# A nanobody against a putative endonuclease domain

Our target was a Bacteroidota protein annotated as containing a putative restriction endonuclease domain, and the sequence may cover just that domain.

The target: MTLSLENLPQEQLEGMNVKFGLDQMDDDAFYDFCRLNEELKLEQNPDGTIVVMPNTGGKTGNRNLKIASRLDLWTETYGGIGFDSSTAFKLPNGATRSPDAAWISDERWAALTEKQREKFPPLAPDFVVELMSASDQLPRAKEKMLEYINNGVQLGWLIDPVRQEVFIYRADGTISKHTDFEQPLTGEIVLPSFTFDLRLLLR

The starting nanobody: QVQLQESGGGLVEAGGSLRLSCLGSGLLSNFRTVGWFRQAPGKEREFVASIVIKKGITNYADSVKGRFTISRDNAKNTVYLQMSSLKPEDTAVYYCAGEGRLRGAVWGQGTQVTVSS

In silico complex, binder last:
Amino acid sequence: MTLSLENLPQEQLEGMNVKFGLDQMDDDAFYDFCRLNEELKLEQNPDGTIVVMPNTGGKTGNRNLKIASRLDLWTETYGGIGFDSSTAFKLPNGATRSPDAAWISDERWAALTEKQREKFPPLAPDFVVELMSASDQLPRAKEKMLEYINNGVQLGWLIDPVRQEVFIYRADGTISKHTDFEQPLTGEIVLPSFTFDLRLLLR
Amino acid sequence: QVQLQESGGGLVEAGGSLRLSCLGSGLLSNFRTVGWFRQAPGKEREFVASIVIKKGITNYADSVKGRFTISRDNAKNTVYLQMSSLKPEDTAVYYCAGEGRLRGAVWGQGTQVTVSS
Repeated sequence: MTLSLENLPQEQLEGMNVKFGLDQMDDDAFYDFCRLNEELKLEQNPDGTIVVMPNTGGKTGNRNLKIASRLDLWTETYGGIGFDSSTAFKLPNGATRSPDAAWISDERWAALTEKQREKFPPLAPDFVVELMSASDQLPRAKEKMLEYINNGVQLGWLIDPVRQEVFIYRADGTISKHTDFEQPLTGEIVLPSFTFDLRLLLR
Repeated sequence: QVQLQESGGGLVEAGGSLRLSCLGSGLLSNFRTVGWFRQAPGKEREFVASIVIKKGITNYADSVKGRFTISRDNAKNTVYLQMSSLKPEDTAVYYCAGEGRLRGAVWGQGTQVTVSS
């Protein structure tokens, strides 16, 4: 059976799970598949299921920019490599995930081969951000954050600007809820002195 | 098990000085970054200062810049926080934390600093 995606409305494609044949697509094949389908934002579950992720609306795109730009500016002083939502990472559990922002220490980035840097880096970032849109479901977003932590992420932010809630996930298993958007988020010891003014996401 | 232990807290008058120590039980070399955080009663824990162990890069919260200095002594496996010009608002439990090659942050037990007027 062949599934054609070209004639489906974009809103019907979001959240669609697509399974291929008998075997998982290898990393190179999945990378090439994503390049052939650049109009779609794709992730892959550990079992090989391909998930079509939501397109970015104008507010979400602006909020992503505000987060990624502050992270990038911080790296000019403290090092490491920041990423926006256009980069996917191959996690140890076999999933490929595209966080809305991410950061990797210089040491871990330098340990990759050039091919690994040019494709989906095969590691969990040290820091990730997931920014919720109106169409996102909180229980699924929380499952994704736990996946990140369980695969080696040290600090994760799940930000819901509509409900004005942030869930902060840490590698030691603790989770905090932050509801006062007058108080900035901090990078804690993972991103020392990094702060993010949550009020930027309300405008 | 890697452990961090703080010492040097106590009662001091405003304008005074204290030096906090964080002994890296287990191996300070296992951390990329070591830092100090503090928590006043009823408030959230906040960043104070950090040092990137290998590079020596330091950073400070705005509220302590010019008054506090973080440093390390690798031979003693110790990180210090030299606190000067102390104010009553510096009163808190001070925690040492380390992050790096170990999974998760490692926290000390905390040491009380009380600055009287």

The site centered on the target loop from E188 to S193, with Y78, E107 and Q154 around it. Each chain is numbered sequentially, without an antibody numbering scheme. Every structure and binding verdict here was computed, and none was measured. A script chose the swaps, always making them in the parent sequence, the best design up to that point.

## Around the central loop

Let's begin with N59Y/G98R. The binder's N59, in CDR2, hydrogen-bonded to target Y78 and S193, while G98, in CDR3, grazed target I189. This design ranked lower, and no reliable complex emerged. Lost hydrogen bonds or added bulk could each explain that.

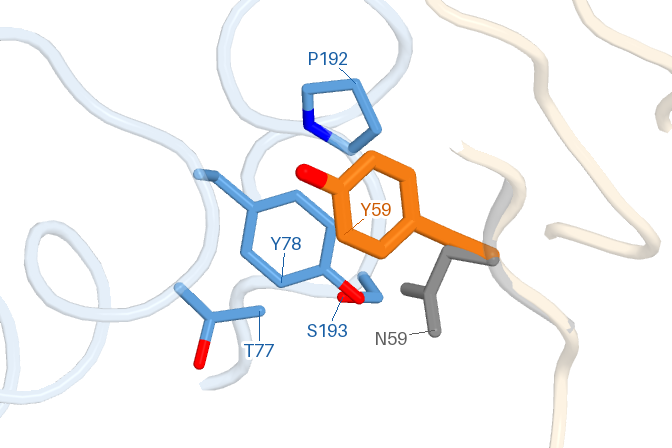
N59Y, laid onto the earlier pose near target Y78 and S193, with the old side chain gray, the new one orange and target residues blue. The close-ups each come from a single predicted structure, whose polar contacts are dashed; the text counts only contacts that most of the models share.

Next came T33S/R103T. In CDR1, T33 rested against target I189 and P192; in CDR3, R103 hydrogen-bonded to the backbone of target I149. The result was a large predicted gain, and this became the parent sequence.

S33 now hydrogen-bonded to the I189 backbone, while T103 made no lasting contact. The nanobody shifted, bringing its framework E44 against target S176 and K177, with a hydrogen bond to the latter's backbone. Binder S50 loosened from P192, and N59 left Y78. Shedding a methyl group may have let the hydroxyl at 33 reach the backbone, but releasing the arginine could also have allowed the move.

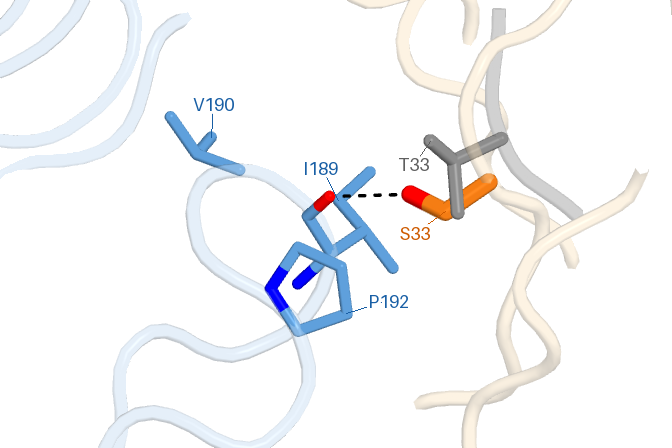
T33S beside target I189, V190 and P192.

S33W then replaced that serine, hydrogen-bonded to target I189, with tryptophan. The design was predicted to bind far more weakly and had no dependable placement. An indole ring probably could not fit where a small hydroxyl had met the backbone.

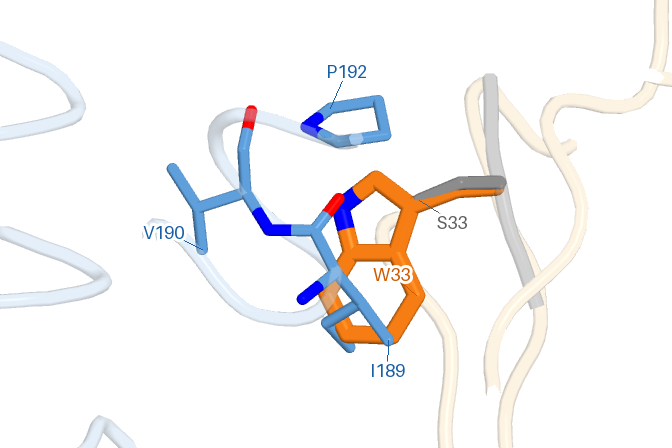
S33W, laid onto the earlier pose by target I189, V190 and P192.

## Across the three CDRs

In S50T/A105P, the binder's S50 had been brushing target E188, I189 and P192, and the backbone of A105 had hydrogen-bonded to target Q154. The predicted effect was strongly negative, leaving the complex uncertain. Proline has no backbone NH and restricts a loop's shape, though the extra methyl at 50 might also have mattered.

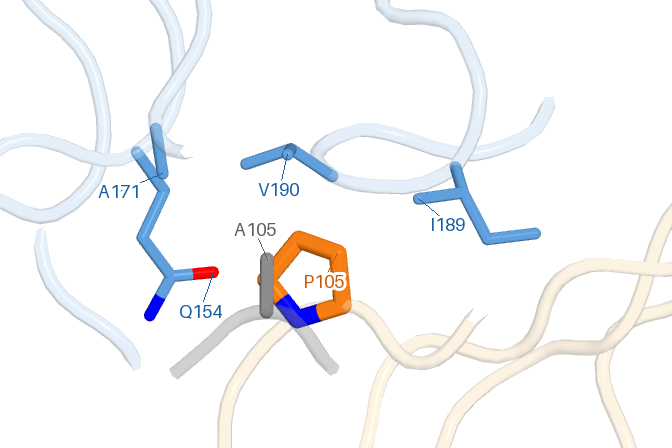
A105P near target Q154 and A171.

R32N/R101K changed two binder arginines, both salt-bridged to target E107. It ranked much lower, with no trustworthy binding mode. Asparagine removed one charge, and lysine kept the other but lacked arginine's broad hydrogen-bonding head. Either could have weakened the hold on the glutamate.

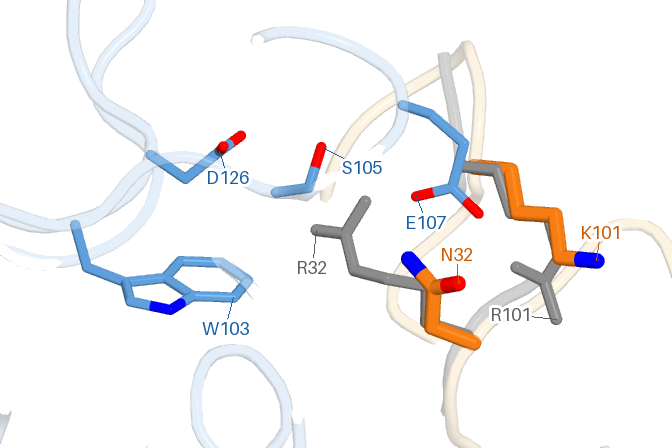
R32N/R101K near target W103, E107 and D126.

With S33T/G98S, both positions faced target I189: S33 bonded to its backbone and G98 touched it lightly. This brought a large predicted loss, and the model could not settle on a complex. Both swaps added atoms beside the same isoleucine, so crowding was plausible.

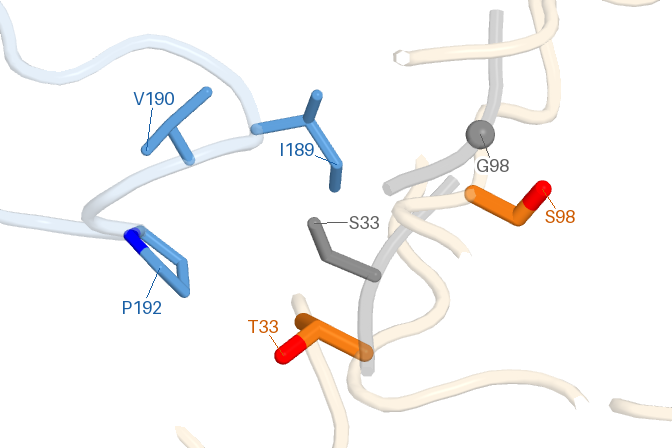
S33T/G98S beside target I189, V190 and P192.

G35V altered another binder glycine that skimmed target I189, this one in CDR1. It was expected to reduce affinity sharply, and its placement was unreliable. Valine against isoleucine sounds attractive, but a light contact from glycine need not mean there is an empty pocket.

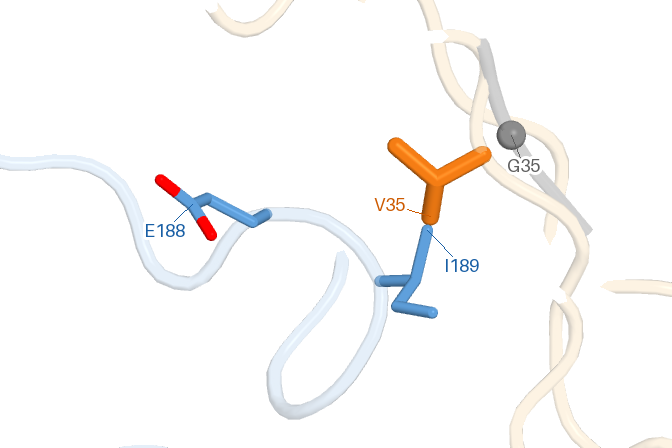
G35V, laid onto the earlier pose near target E188 and I189.

Now consider V52T/G104E. V52, in CDR2, lay against target P192, and G104, in CDR3, just reached target Q154. The pair ranked far below the parent sequence and gave no credible complex. We cannot tell whether the threonine or the loss of a flexible glycine was responsible.

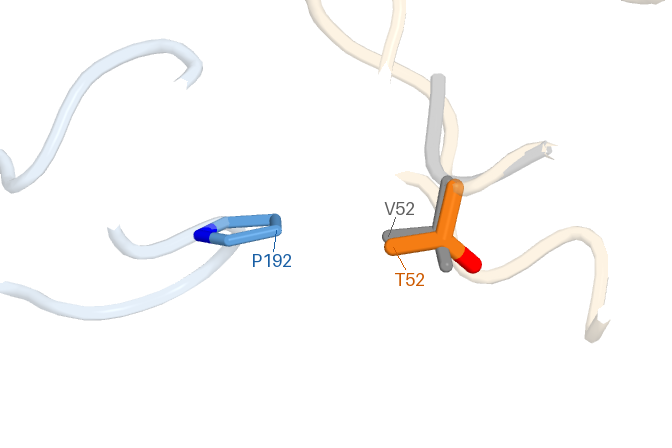
V52T next to target P192.

## Beside target I189 and Q154

G35I returned to the glycine at the edge of target I189. The predicted loss was large, with no clear docking position. Like valine, isoleucine branches close to the backbone, where there was apparently little room.

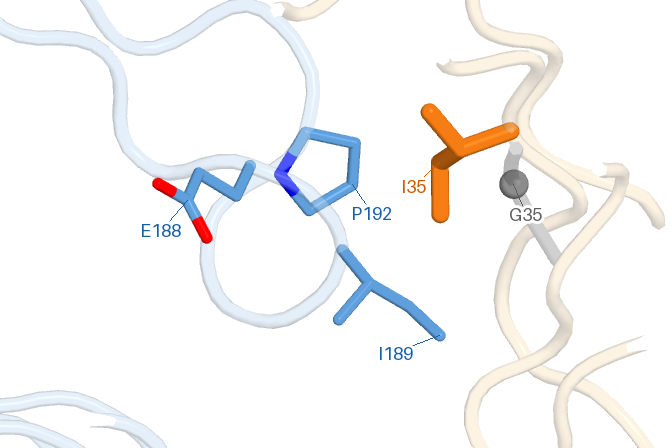
G35I near target E188, I189 and P192.

G98L changed the other glycine skirting target I189. This design was predicted to bind much more weakly, and its position on the target was unresolved. Arginine and serine had appeared here only in pairs; leucine alone suggested that this spot needed glycine's small size or backbone freedom.

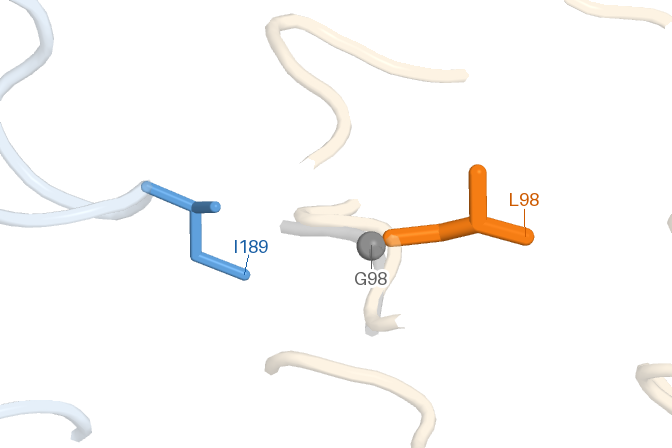
G98L beside target I189.

Then A105P was made by itself, at the alanine whose backbone bonded to target Q154. The predicted effect was heavily negative, with no convincing complex. Proline alone was therefore enough, probably by disrupting that bond or bending CDR3, and S50T remained unjudged.

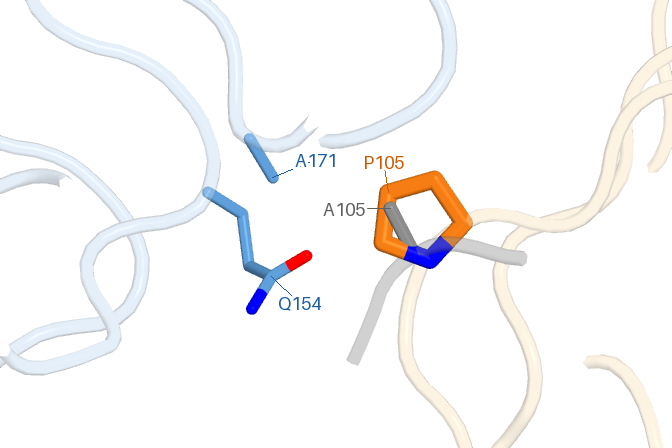
A105P near target Q154 and A171.

## Beside target P192 and the CDR3 edge

V52E put a charge in place of the binder valine resting on target P192. Predicted binding was essentially unchanged, and the parent sequence stayed. E52 still lay against the proline, perhaps using its methylene groups while the carboxylate stayed in water.

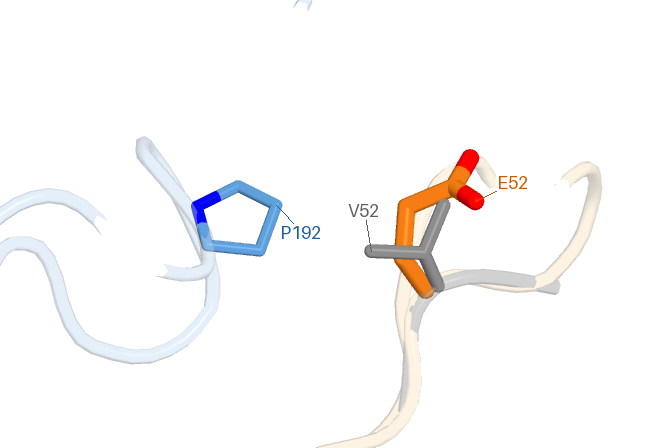
V52E next to target P192.

V52L exchanged the same valine, on target P192, for a larger hydrocarbon. It ranked far lower and could not be placed reliably. Since glutamate was tolerated, length alone was an unlikely cause. Leucine's particular shape may have fitted poorly, but the contacts did not explain it.

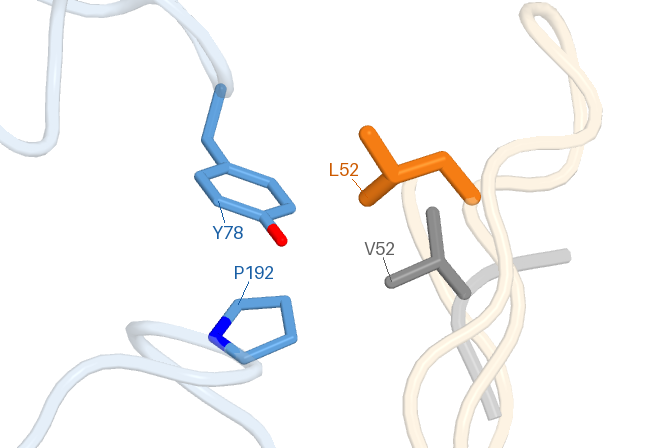
V52L near target Y78 and P192.

G35D/S50Y enlarged two binder residues that lightly met target I189, with S50 also near E188 and P192. It was expected to reduce affinity greatly, and no dependable complex formed in the model. Both swaps could have crowded the loop, and the aspartate might also have repelled E188.

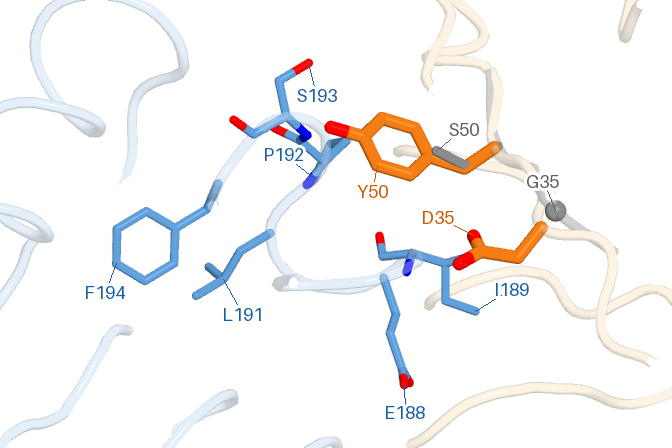
G35D/S50Y, laid onto the earlier pose along target E188, I189, P192 and S193.

G104Y placed a ring where the binder's glycine had grazed target Q154. A large predicted loss followed, with the binding mode left in doubt. Together with the earlier design containing glutamate here, this suggested that CDR3 needed a compact or flexible residue at this point.

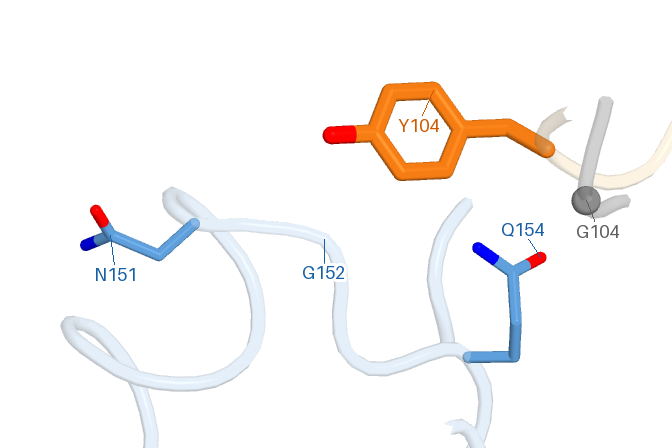
G104Y near target N151, G152 and Q154.

## Around target Y78 and Q154

I57E changed a CDR2 isoleucine that leaned on target Y78. The design was predicted to bind more tightly and became the parent sequence. E57 kept the contact with the tyrosine and added hydrogen bonds to both Y78 and S193. Elsewhere, binder S33 settled against P192, while N59 lost a bond to the S193 backbone. The likely advantage was that glutamate could both lie against the ring and accept hydrogen bonds, which isoleucine cannot.

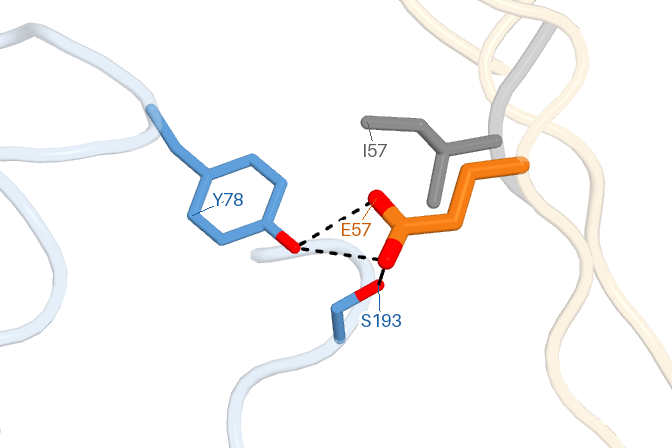
I57E with target Y78 and S193.

S33T/E57Q followed. S33 had held the target's I189 backbone and touched P192, and E57 had bonded to Y78 and S193. This pair ranked much lower.

Here we did get a complex to inspect, in a shifted position. T33 only brushed I189 and P192, and Q57 only brushed T77 and Y78. Binder R32 gained a bond to the V190 backbone, and F47 met P192 and S193, but F37 left target R170, and E44 lost its hold on S176 and the K177 backbone. Both modest swaps had given up hydrogen bonds, so either may have driven the loss.

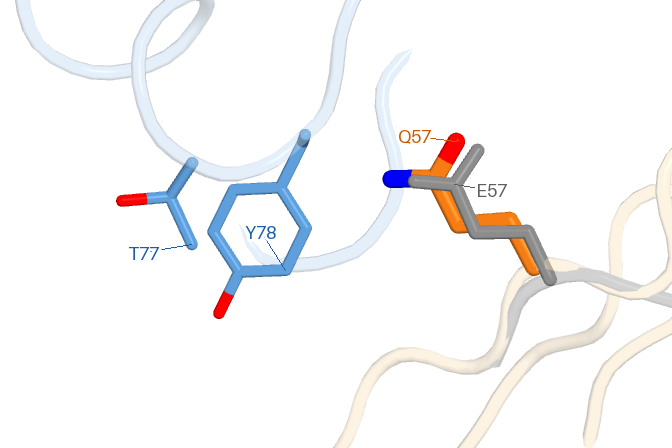
E57Q near target T77 and Y78, with the old binder laid onto the new pose.

In V52I/A105S, the binder's V52 had rested on target P192, and A105 had bonded through its backbone to Q154. The predicted effect was positive, and both swaps were carried forward. I52 reached Y78 as well as P192. Binder S105 kept the backbone bond and added a side-chain bond to Q154, while R32 picked up a salt bridge to target E107. Isoleucine extends valine while keeping its branch point, unlike leucine, and serine adds a hydroxyl without proline's constraint. Either or both may have helped.

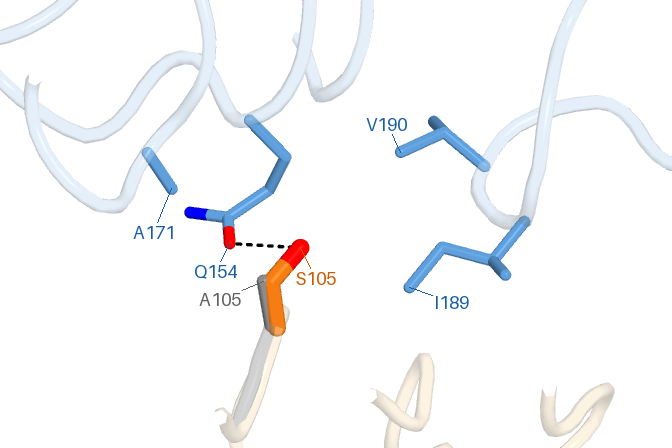
A105S near target Q154 and A171.

## The whole interface

That design was the best overall. Carrying T33S/V52I/I57E/R103T/A105S, it ranked far above the start and had a confidently predicted interface.

Its sequence: QVQLQESGGGLVEAGGSLRLSCLGSGLLSNFRSVGWFRQAPGKEREFVASIIIKKGETNYADSVKGRFTISRDNAKNTVYLQMSSLKPEDTAVYYCAGEGRLTGSVWGQGTQVTVSS

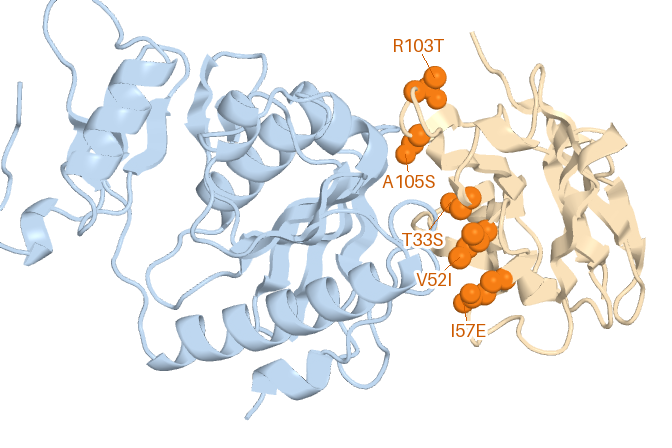
The final complex, with the target pale blue, the binder pale orange and side chains that differ from the start as orange spheres.

So what does this target want? At its central loop, the predictions favor a close fit: serine at binder position 33 to bond with the I189 backbone, and glycines at 35 and 98. Toward target Y78, P192 and S193, they favor glutamate at 57, with isoleucine at 52 and asparagine at 59. The preferred design also pairs binder R32 and R101 with target E107, and approaches Q154 with G104 and a serine at 105. Of the retained swaps, only I57E was tested alone.

The modelled framework contributes too, though it was never varied. Binder F37, F47 and W107 cover target R170, D172, E188 and I189 between them, while E44 and R45 hold the strand around S176 and R45 salt-bridges to D172.

The predictions argue against bulk at 33, 35, 98 or 104, proline at 105 and leucine at 52. They favor side chains that reach nearby hydrogen-bond partners while leaving the close fit around I189 undisturbed.